Biochemist: The target is a MADF domain-containing protein from Acropora cervicornis: MNWTEDKDILLLKEMGGQGIFHYKAGSRERGAIWQVIASNLTCHKDLFEVTARGVRDRFMLLSRRYKLKTSRELKGSGTGGEELTEYEILIEDMIVLSEESDKKAE

The starting nanobody, numbered sequentially rather than by antibody convention, is: QVQLAESGGGLVQPGGSLRLSCSASGGIDEFVITGWYRQAPGKQRELVASIASGSPGYTNYADSVKGRFTISRDNVEKRVYLEMNNLKPEDTAVYYCNAVDEDKLYWGQGTQVTVSS

The predicted pose of the binder on its target:
Amino acid sequence: MNWTEDKDILLLKEMGGQGIFHYKAGSRERGAIWQVIASNLTCHKDLFEVTARGVRDRFMLLSRRYKLKTSRELKGSGTGGEELTEYEILIEDMIVLSEESDKKAE
Amino acid sequence: QVQLAESGGGLVQPGGSLRLSCSASGGIDEFVITGWYRQAPGKQRELVASIASGSPGYTNYADSVKGRFTISRDNVEKRVYLEMNNLKPEDTAVYYCNAVDEDKLYWGQGTQVTVSS
């Protein structure tokens, strides 16, 4: 099973639509939403079958990859001079929500 | 095994209201997440509303239904309701009840909602 940018975008959109990071890290509710996300992304017509663990792991990989990329790049004052791609907007939003959710679980 | 049953669908005029109900039989009746999805002909099934267990349970709504639809859960009668107000033709679909316990995801058979002028 190969992830593509289109599938990554669909994953991030589904995560936002389901409100996954409203639920605490490690909660039964968050686990249940990963199951729903995986069910909704699974498309037998496209031979794309994913599990709850698979979609969670993919997000963690995307998050780590994006954080490393942005930490290495010299950003200016954080002005809006650069246009973000759809992917970048979505992954930044999900990272922010994920981190805020995990802080509140403490 | 848990079986979900929907009721309350039907034909209404634009601007009208319906109340969908979902009940469960067998197994554990306390679900972690319950909710409603809908599917129109030729379209993918989409989330309408969901509600988490708890008091109060967190609710989540599709943008297209916010302010018009309300999900609620009655833990005594073991039912989940979807109150649909100000219905529009684009709300026409089969509505499915959905429930998730710890390891399994369950779907109802669906109830038809038709909004037609």

Where does it sit?

Structural biologist: On a mostly helical patch running from target Gly17 to Asn40, including the loop residue Tyr23. Every structure and binding outcome here is computed, and none is measured.

Biochemist: Would Val32Gln, in CDR1, outcompete the parent sequence, meaning the best design so far?

Structural biologist: Plausibly not; they are predicted to be evenly matched. Valine packs against target Arg28, Glu29 and Ala32. Glutamine loses the alanine contact, while binder Ser53 gains a hydrogen bond to Glu29, perhaps compensating. Valine stays.

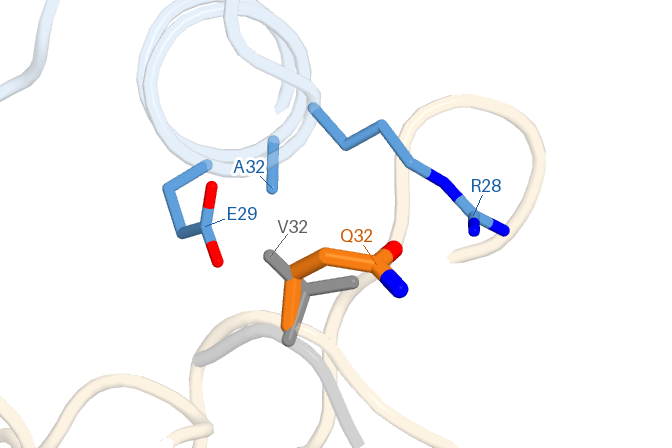
Val32Gln beside target Arg28, Glu29 and Ala32, with the old side chain gray, the new orange and the target blue. In every panel, a dashed line is a polar contact in that particular model; some don't hold up in repeat predictions, and the text doesn't count them.

Biochemist: What is the expected affinity change for Ile33Pro, Ser50Tyr and Tyr58Ser?

Structural biologist: A large predicted decrease, with no reliable placement on the target. Binder Ile33 normally packs against target Tyr23, Glu29 and Ile33, and CDR2's Tyr58 against His22 and Tyr23. Ser50 has no steady contact. Lost packing may matter, but no single replacement can be blamed.

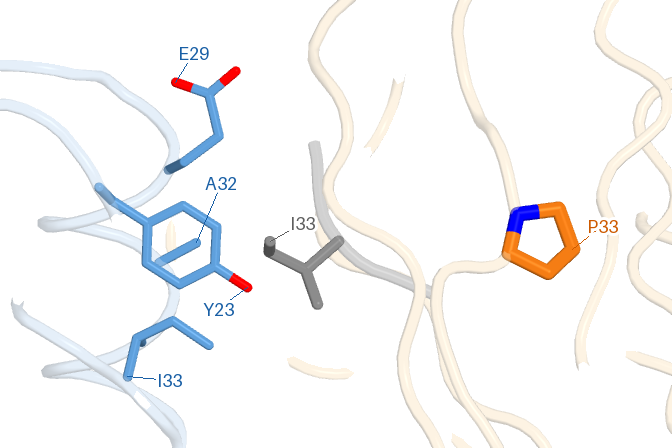
Ile33Pro overlaid on the parent pose, near target Tyr23, Glu29, Ala32 and Ile33.

Biochemist: Are Tyr58Ile, Asp103Asn and Leu105Glu together deleterious?

Structural biologist: Yes, severely, by prediction; the docking becomes uncertain. In CDR3, Asp103 only grazes target Gln35, but Leu105 rests on Val36. A charge against that hydrophobic residue is one possible cause.

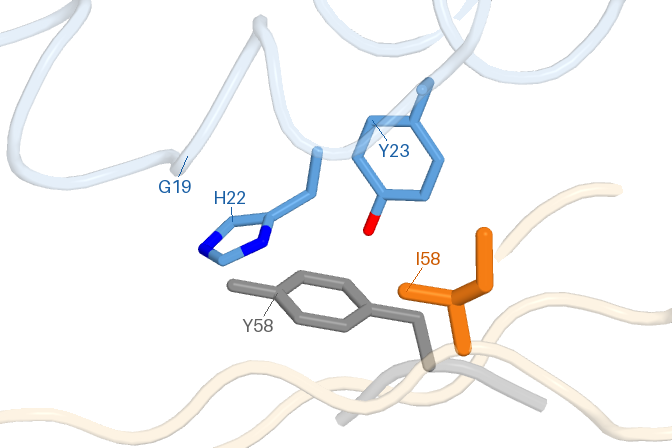
Tyr58Ile near target Gly19, His22 and Tyr23.

Biochemist: Does Val100Lys, in CDR3, hold the target more tightly?

Structural biologist: Seemingly not; its modelled grip loosens drastically, leaving no trustworthy pose. Valine sits against target Ala32, where a long, charged lysine probably fits poorly.

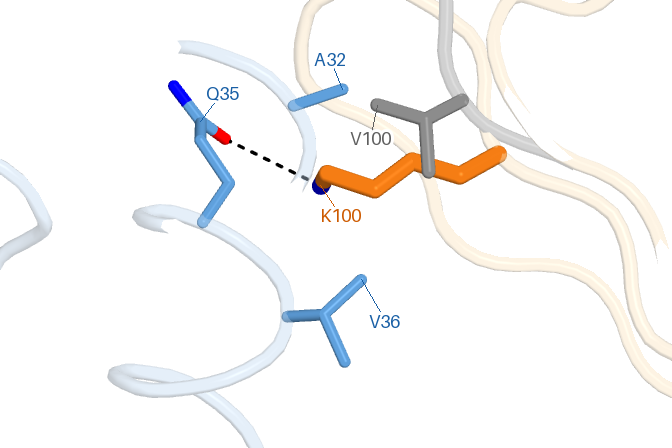
Val100Lys near target Ala32, Gln35 and Val36.

Biochemist: Would Val32Thr, Tyr58Trp, Val100Thr and Leu105Phe beat the parent sequence?

Structural biologist: No, the variant is predicted to lose badly, without a settled pose. Both packing valines become more polar, while the residues facing target Tyr23 and Val36 grow. Either could hurt.

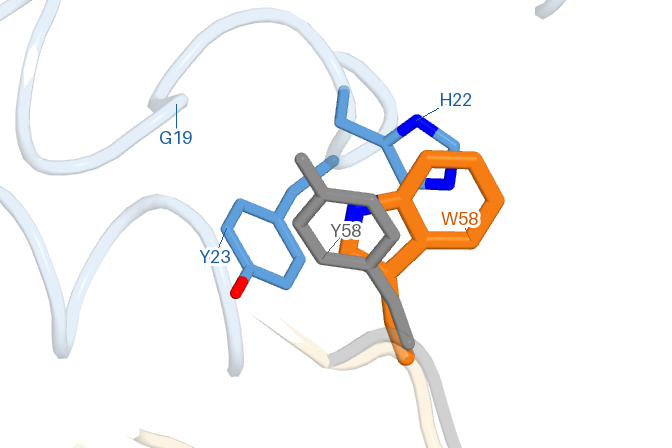
Tyr58Trp overlaid on the parent pose, near target Gly19, His22 and Tyr23.

Biochemist: How should affinity change with Glu30Arg, Val32Ala, Tyr58Pro and Leu105Ala?

Structural biologist: Hardly at all, in the prediction. The smaller side chains give up packing on target Ala32, Tyr23 and Val36. New hydrogen bonds may offset that: binder Arg30 to target Arg28 and Asp103 to Gln35, both involving backbone, and Ser53 to Glu29. Nothing is carried forward.

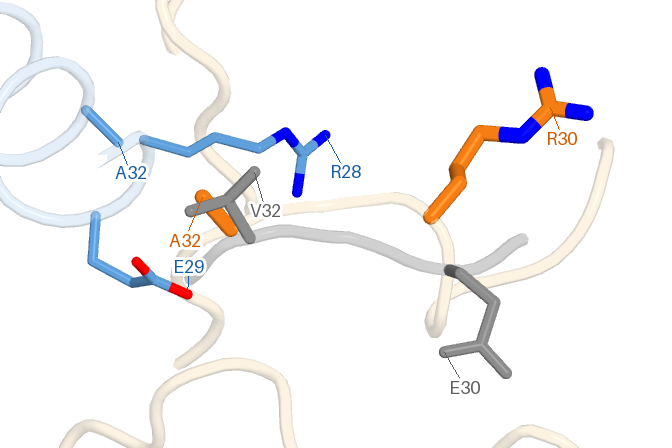
Val32Ala and Glu30Arg near target Arg28, Glu29 and Ala32.

Biochemist: Do Ile33Arg, Tyr58Val, Glu102Tyr and Leu105Tyr harm binding?

Structural biologist: Yes, the predicted harm is large, and no dependable complex emerges. Tyrosine cannot reproduce Glu102's salt bridge to target Arg28, and arginine puts charge beside target Ile33, though neither effect is isolated.

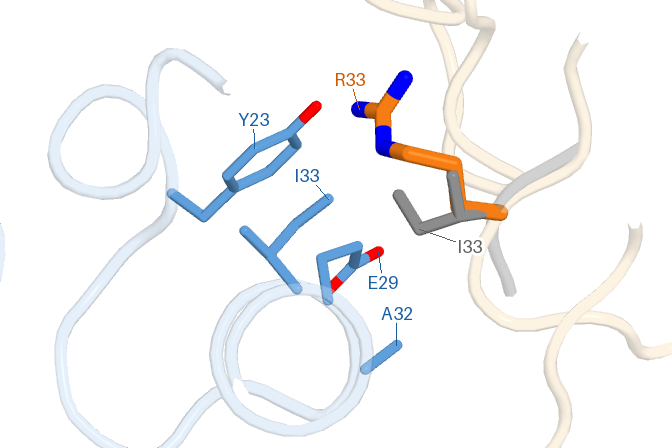
Ile33Arg overlaid on the parent pose, near target Tyr23, Glu29, Ala32 and Ile33.

Biochemist: Does Ser50Ile alone tighten the hold?

Structural biologist: Seemingly not; the computed grip weakens sharply and the pose is unresolved. This CDR2 serine has no steady target contact, so contacts don't explain it. Isoleucine may crowd its neighbours.

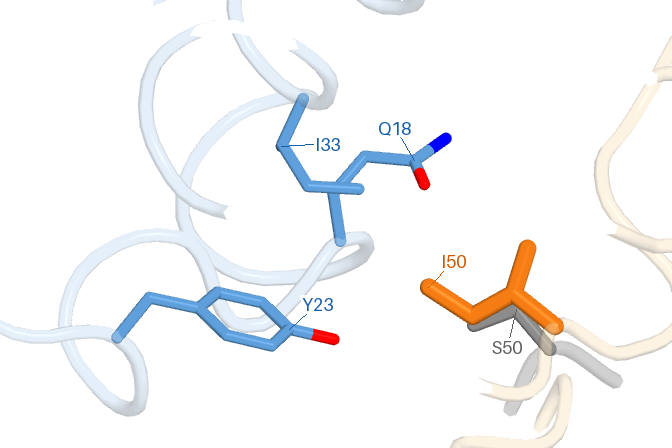
Ser50Ile near target Gln18, Tyr23 and Ile33.

Biochemist: Would Ile33Arg, Ser53Asn, Asp101Glu and Asp103Glu outcompete the parent sequence?

Structural biologist: No, they are expected to fall far behind, with no credible docking. Ser53 only brushes target Glu29, and the aspartates Gln35. Losing the isoleucine's packing seems the likelier cause, but that is inference.

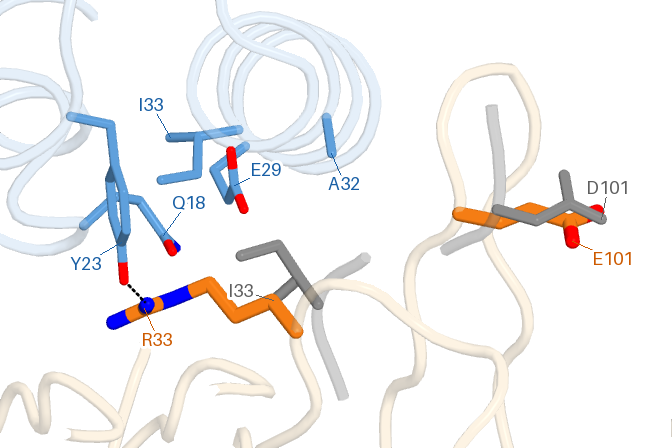
Ile33Arg and Asp101Glu near target Gln18, Tyr23, Glu29, Ala32 and Ile33.

Biochemist: What affinity change is expected for Ile33Val?

Structural biologist: None to speak of is predicted. Valine loses target Tyr23 and Glu29, but keeps Ile33 and picks up Ala32. A smaller branched hydrophobe apparently suffices, though isoleucine stays.

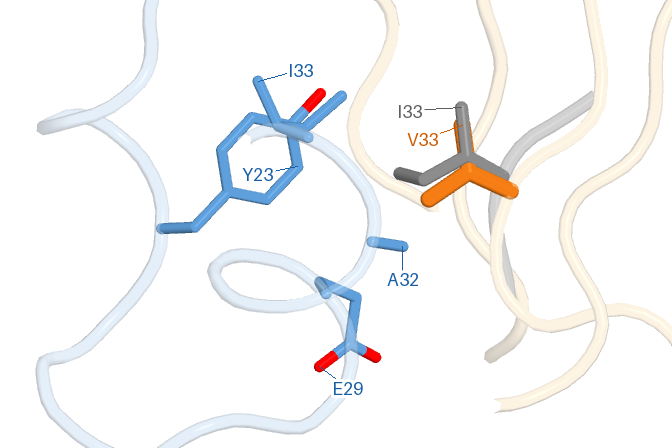
Ile33Val near target Tyr23, Glu29, Ala32 and Ile33.

Biochemist: Is Val32Ala by itself deleterious?

Structural biologist: No; it is predicted to be advantageous, and joins the parent sequence. Alanine keeps target Arg28 and Glu29 while releasing Ala32. Binder Glu30 gains a backbone hydrogen bond to Arg28, Asp101 packs against that arginine, and Ser53 bonds to Glu29. Less bulk may let the loops settle, although the Ser53 bond also appears with glutamine and cannot be the whole explanation.

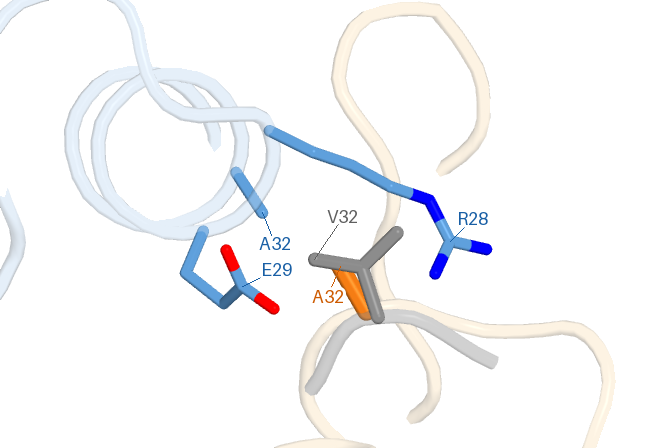
Val32Ala near target Arg28, Glu29 and Ala32.

Biochemist: Does Phe31His, next door, grip more tightly?

Structural biologist: Seemingly not; the predicted hold is far weaker, with no clear pose. Phenylalanine scarcely reaches target Arg28, so contacts say little. It might support CDR1's shape.

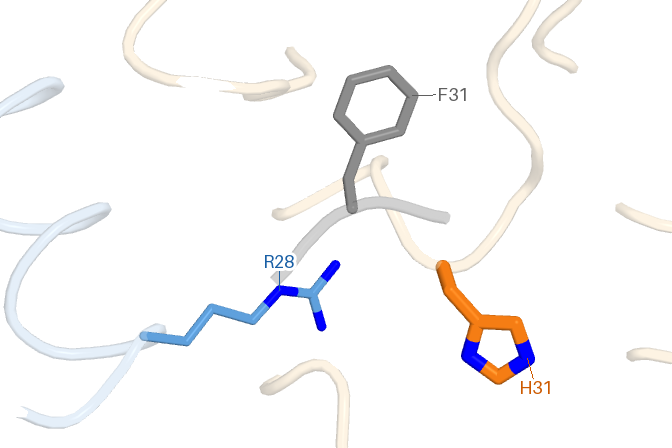
Phe31His overlaid on the parent pose, near target Arg28.

Biochemist: Would Ala52Gly, Gly54Ser and Leu105Pro win against the parent sequence?

Structural biologist: Yes, the prediction says they would, and all are kept. In CDR2, formerly marginal position 52 now forms a backbone hydrogen bond to target Tyr23, as does Tyr58. Position 54, previously without steady contact, bonds to Glu29 through backbone and side chain; a hydroxyl suits that carboxylate. Pro105 retains Val36 and trades Gln35 for Ser39.

Elsewhere, binder Tyr37 bonds to target Asn40 and Glu102 regains its Arg28 salt bridge, while binder Ala32, Val100 and Asp101 shed some packing. The credit belongs to the set.

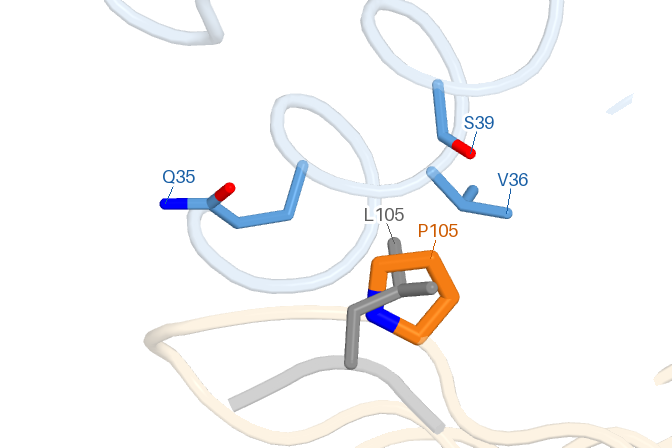
Leu105Pro near target Gln35, Val36 and Ser39.

Biochemist: What should Tyr58His do to affinity?

Structural biologist: Very little, as modelled. Histidine preserves the packing on target His22 and Tyr23 and the backbone bond to Tyr23. An added hydrogen bond to His22 brings no evident benefit, so tyrosine remains.

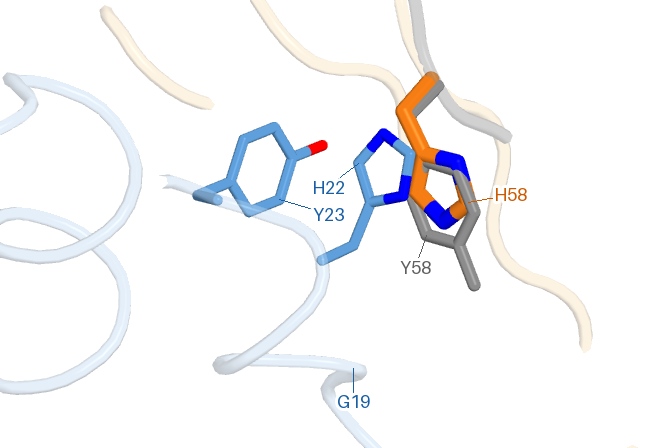
Tyr58His near target Gly19, His22 and Tyr23.

Biochemist: Are Ser54Tyr, Asp101Lys and Asp103Gln deleterious?

Structural biologist: Yes, strongly so in the prediction, which finds no convincing placement. A bulky ring replaces the serine bonded to target Glu29, and a charge reverses near Ala32 and Gln35. Asp103's backbone bond to Gln35 may suffer too.

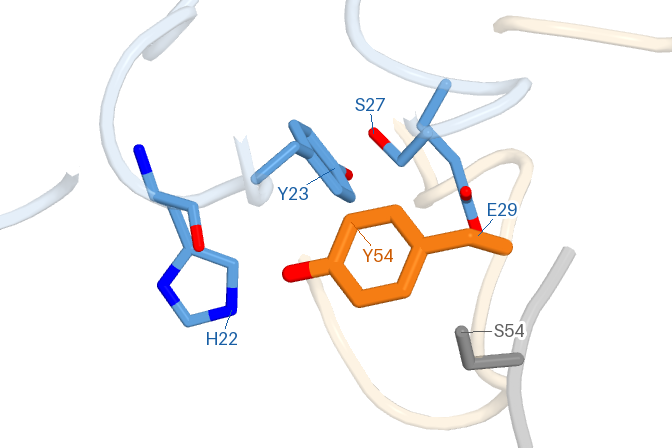
Ser54Tyr overlaid on the parent pose, near target His22, Tyr23, Ser27 and Glu29.

Biochemist: Do Tyr58Ser, Asp101Tyr and Pro105Ser strengthen the hold?

Structural biologist: Seemingly not; the modelled grip is much looser and the orientation uncertain. Small polar serines may leave target His22, Tyr23 and Val36 poorly covered, though the tyrosine at lightly engaged position 101 could also contribute.

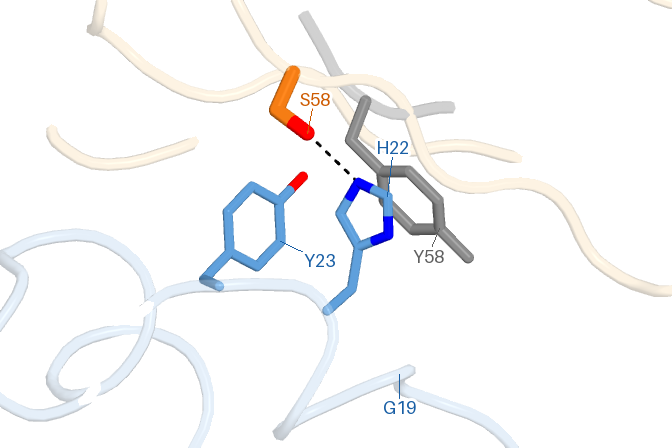
Tyr58Ser near target Gly19, His22 and Tyr23.

Biochemist: Would Ala32Pro, Ile33Arg, Tyr58Leu and Pro105Gln outcompete the parent sequence?

Structural biologist: No, they are predicted to lose heavily. Pro32 extends its packing from target Arg28 to Glu29 and Ala32, but Arg33 only skims the surface isoleucine packed against. Leu58 trades His22 for Gly19 and loses the backbone bond to Tyr23. Gln105 swaps Val36 and Ser39 for a bond to Gln35's backbone. The framework also slips: Tyr37 and Leu47 lose target Gln18, and Asn60 loses Gly17.

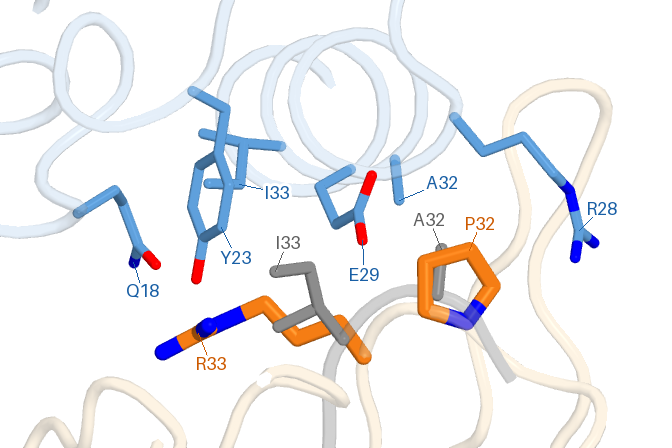
Ile33Arg and Ala32Pro near target Gln18, Tyr23, Arg28, Glu29, Ala32 and Ile33.

Biochemist: What affinity change is expected for Ser55Pro, Tyr58Ile, Asp103His and Lys104Arg?

Structural biologist: A predicted increase, so all are carried forward. Ile58 keeps tyrosine's contacts with target His22 and Tyr23. Position 55 still has no steady contact, 104 still grazes Gln35, and His103 loses the backbone bond there. Contacts don't explain the gain; proline might stiffen CDR2. Tyr58Ile also occurs in the much weaker variant with Leu105Glu, so context evidently matters.

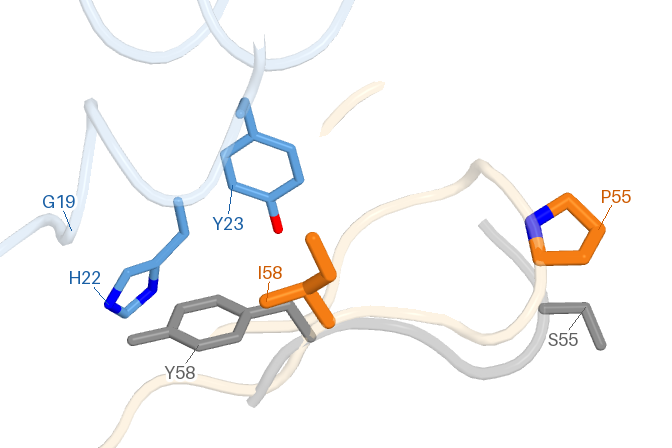
Tyr58Ile and Ser55Pro near target Gly19, His22 and Tyr23.

Biochemist: Which design is best overall?

Structural biologist: That variant, with a confidently modelled interface and predicted binding far better than the start: QVQLAESGGGLVQPGGSLRLSCSASGGIDEFAITGWYRQAPGKQRELVASIGSSPPGITNYADSVKGRFTISRDNVEKRVYLEMNNLKPEDTAVYYCNAVDEHRPYWGQGTQVTVSS

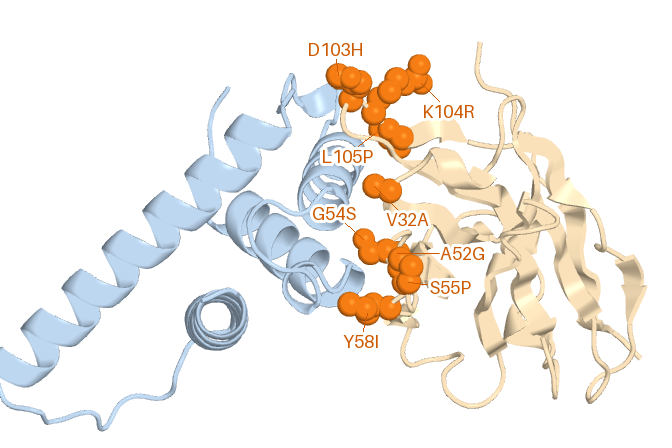
The final complex, with the target pale blue, the binder pale orange and side chains differing from the start as orange spheres.

Biochemist: So what does this target want?

Structural biologist: The predictions favor compact nonpolar side chains against its helical face: alanine at binder position 32 by target Arg28, isoleucine or valine at 33 against target Ile33, valine at 100 over Ala32 and Val36, and proline at 105 on Val36 and Ser39. Position 58 covers His22 and Tyr23, and needn't be aromatic.

Around these, the favored design has Gly52 bonding to target Tyr23, Ser54 to Glu29, and Glu102 pairing with Arg28. Framework Tyr37, Leu47 and Asn60 hold the target's Gly17, Gln18 and Asn40.

The predictions argue against lysine at 100, isoleucine at 50 and histidine at 31, each damaging alone. Arginine at 33, serine at 58 and polar residues at 105 also look unfavorable, though they appear only in combinations.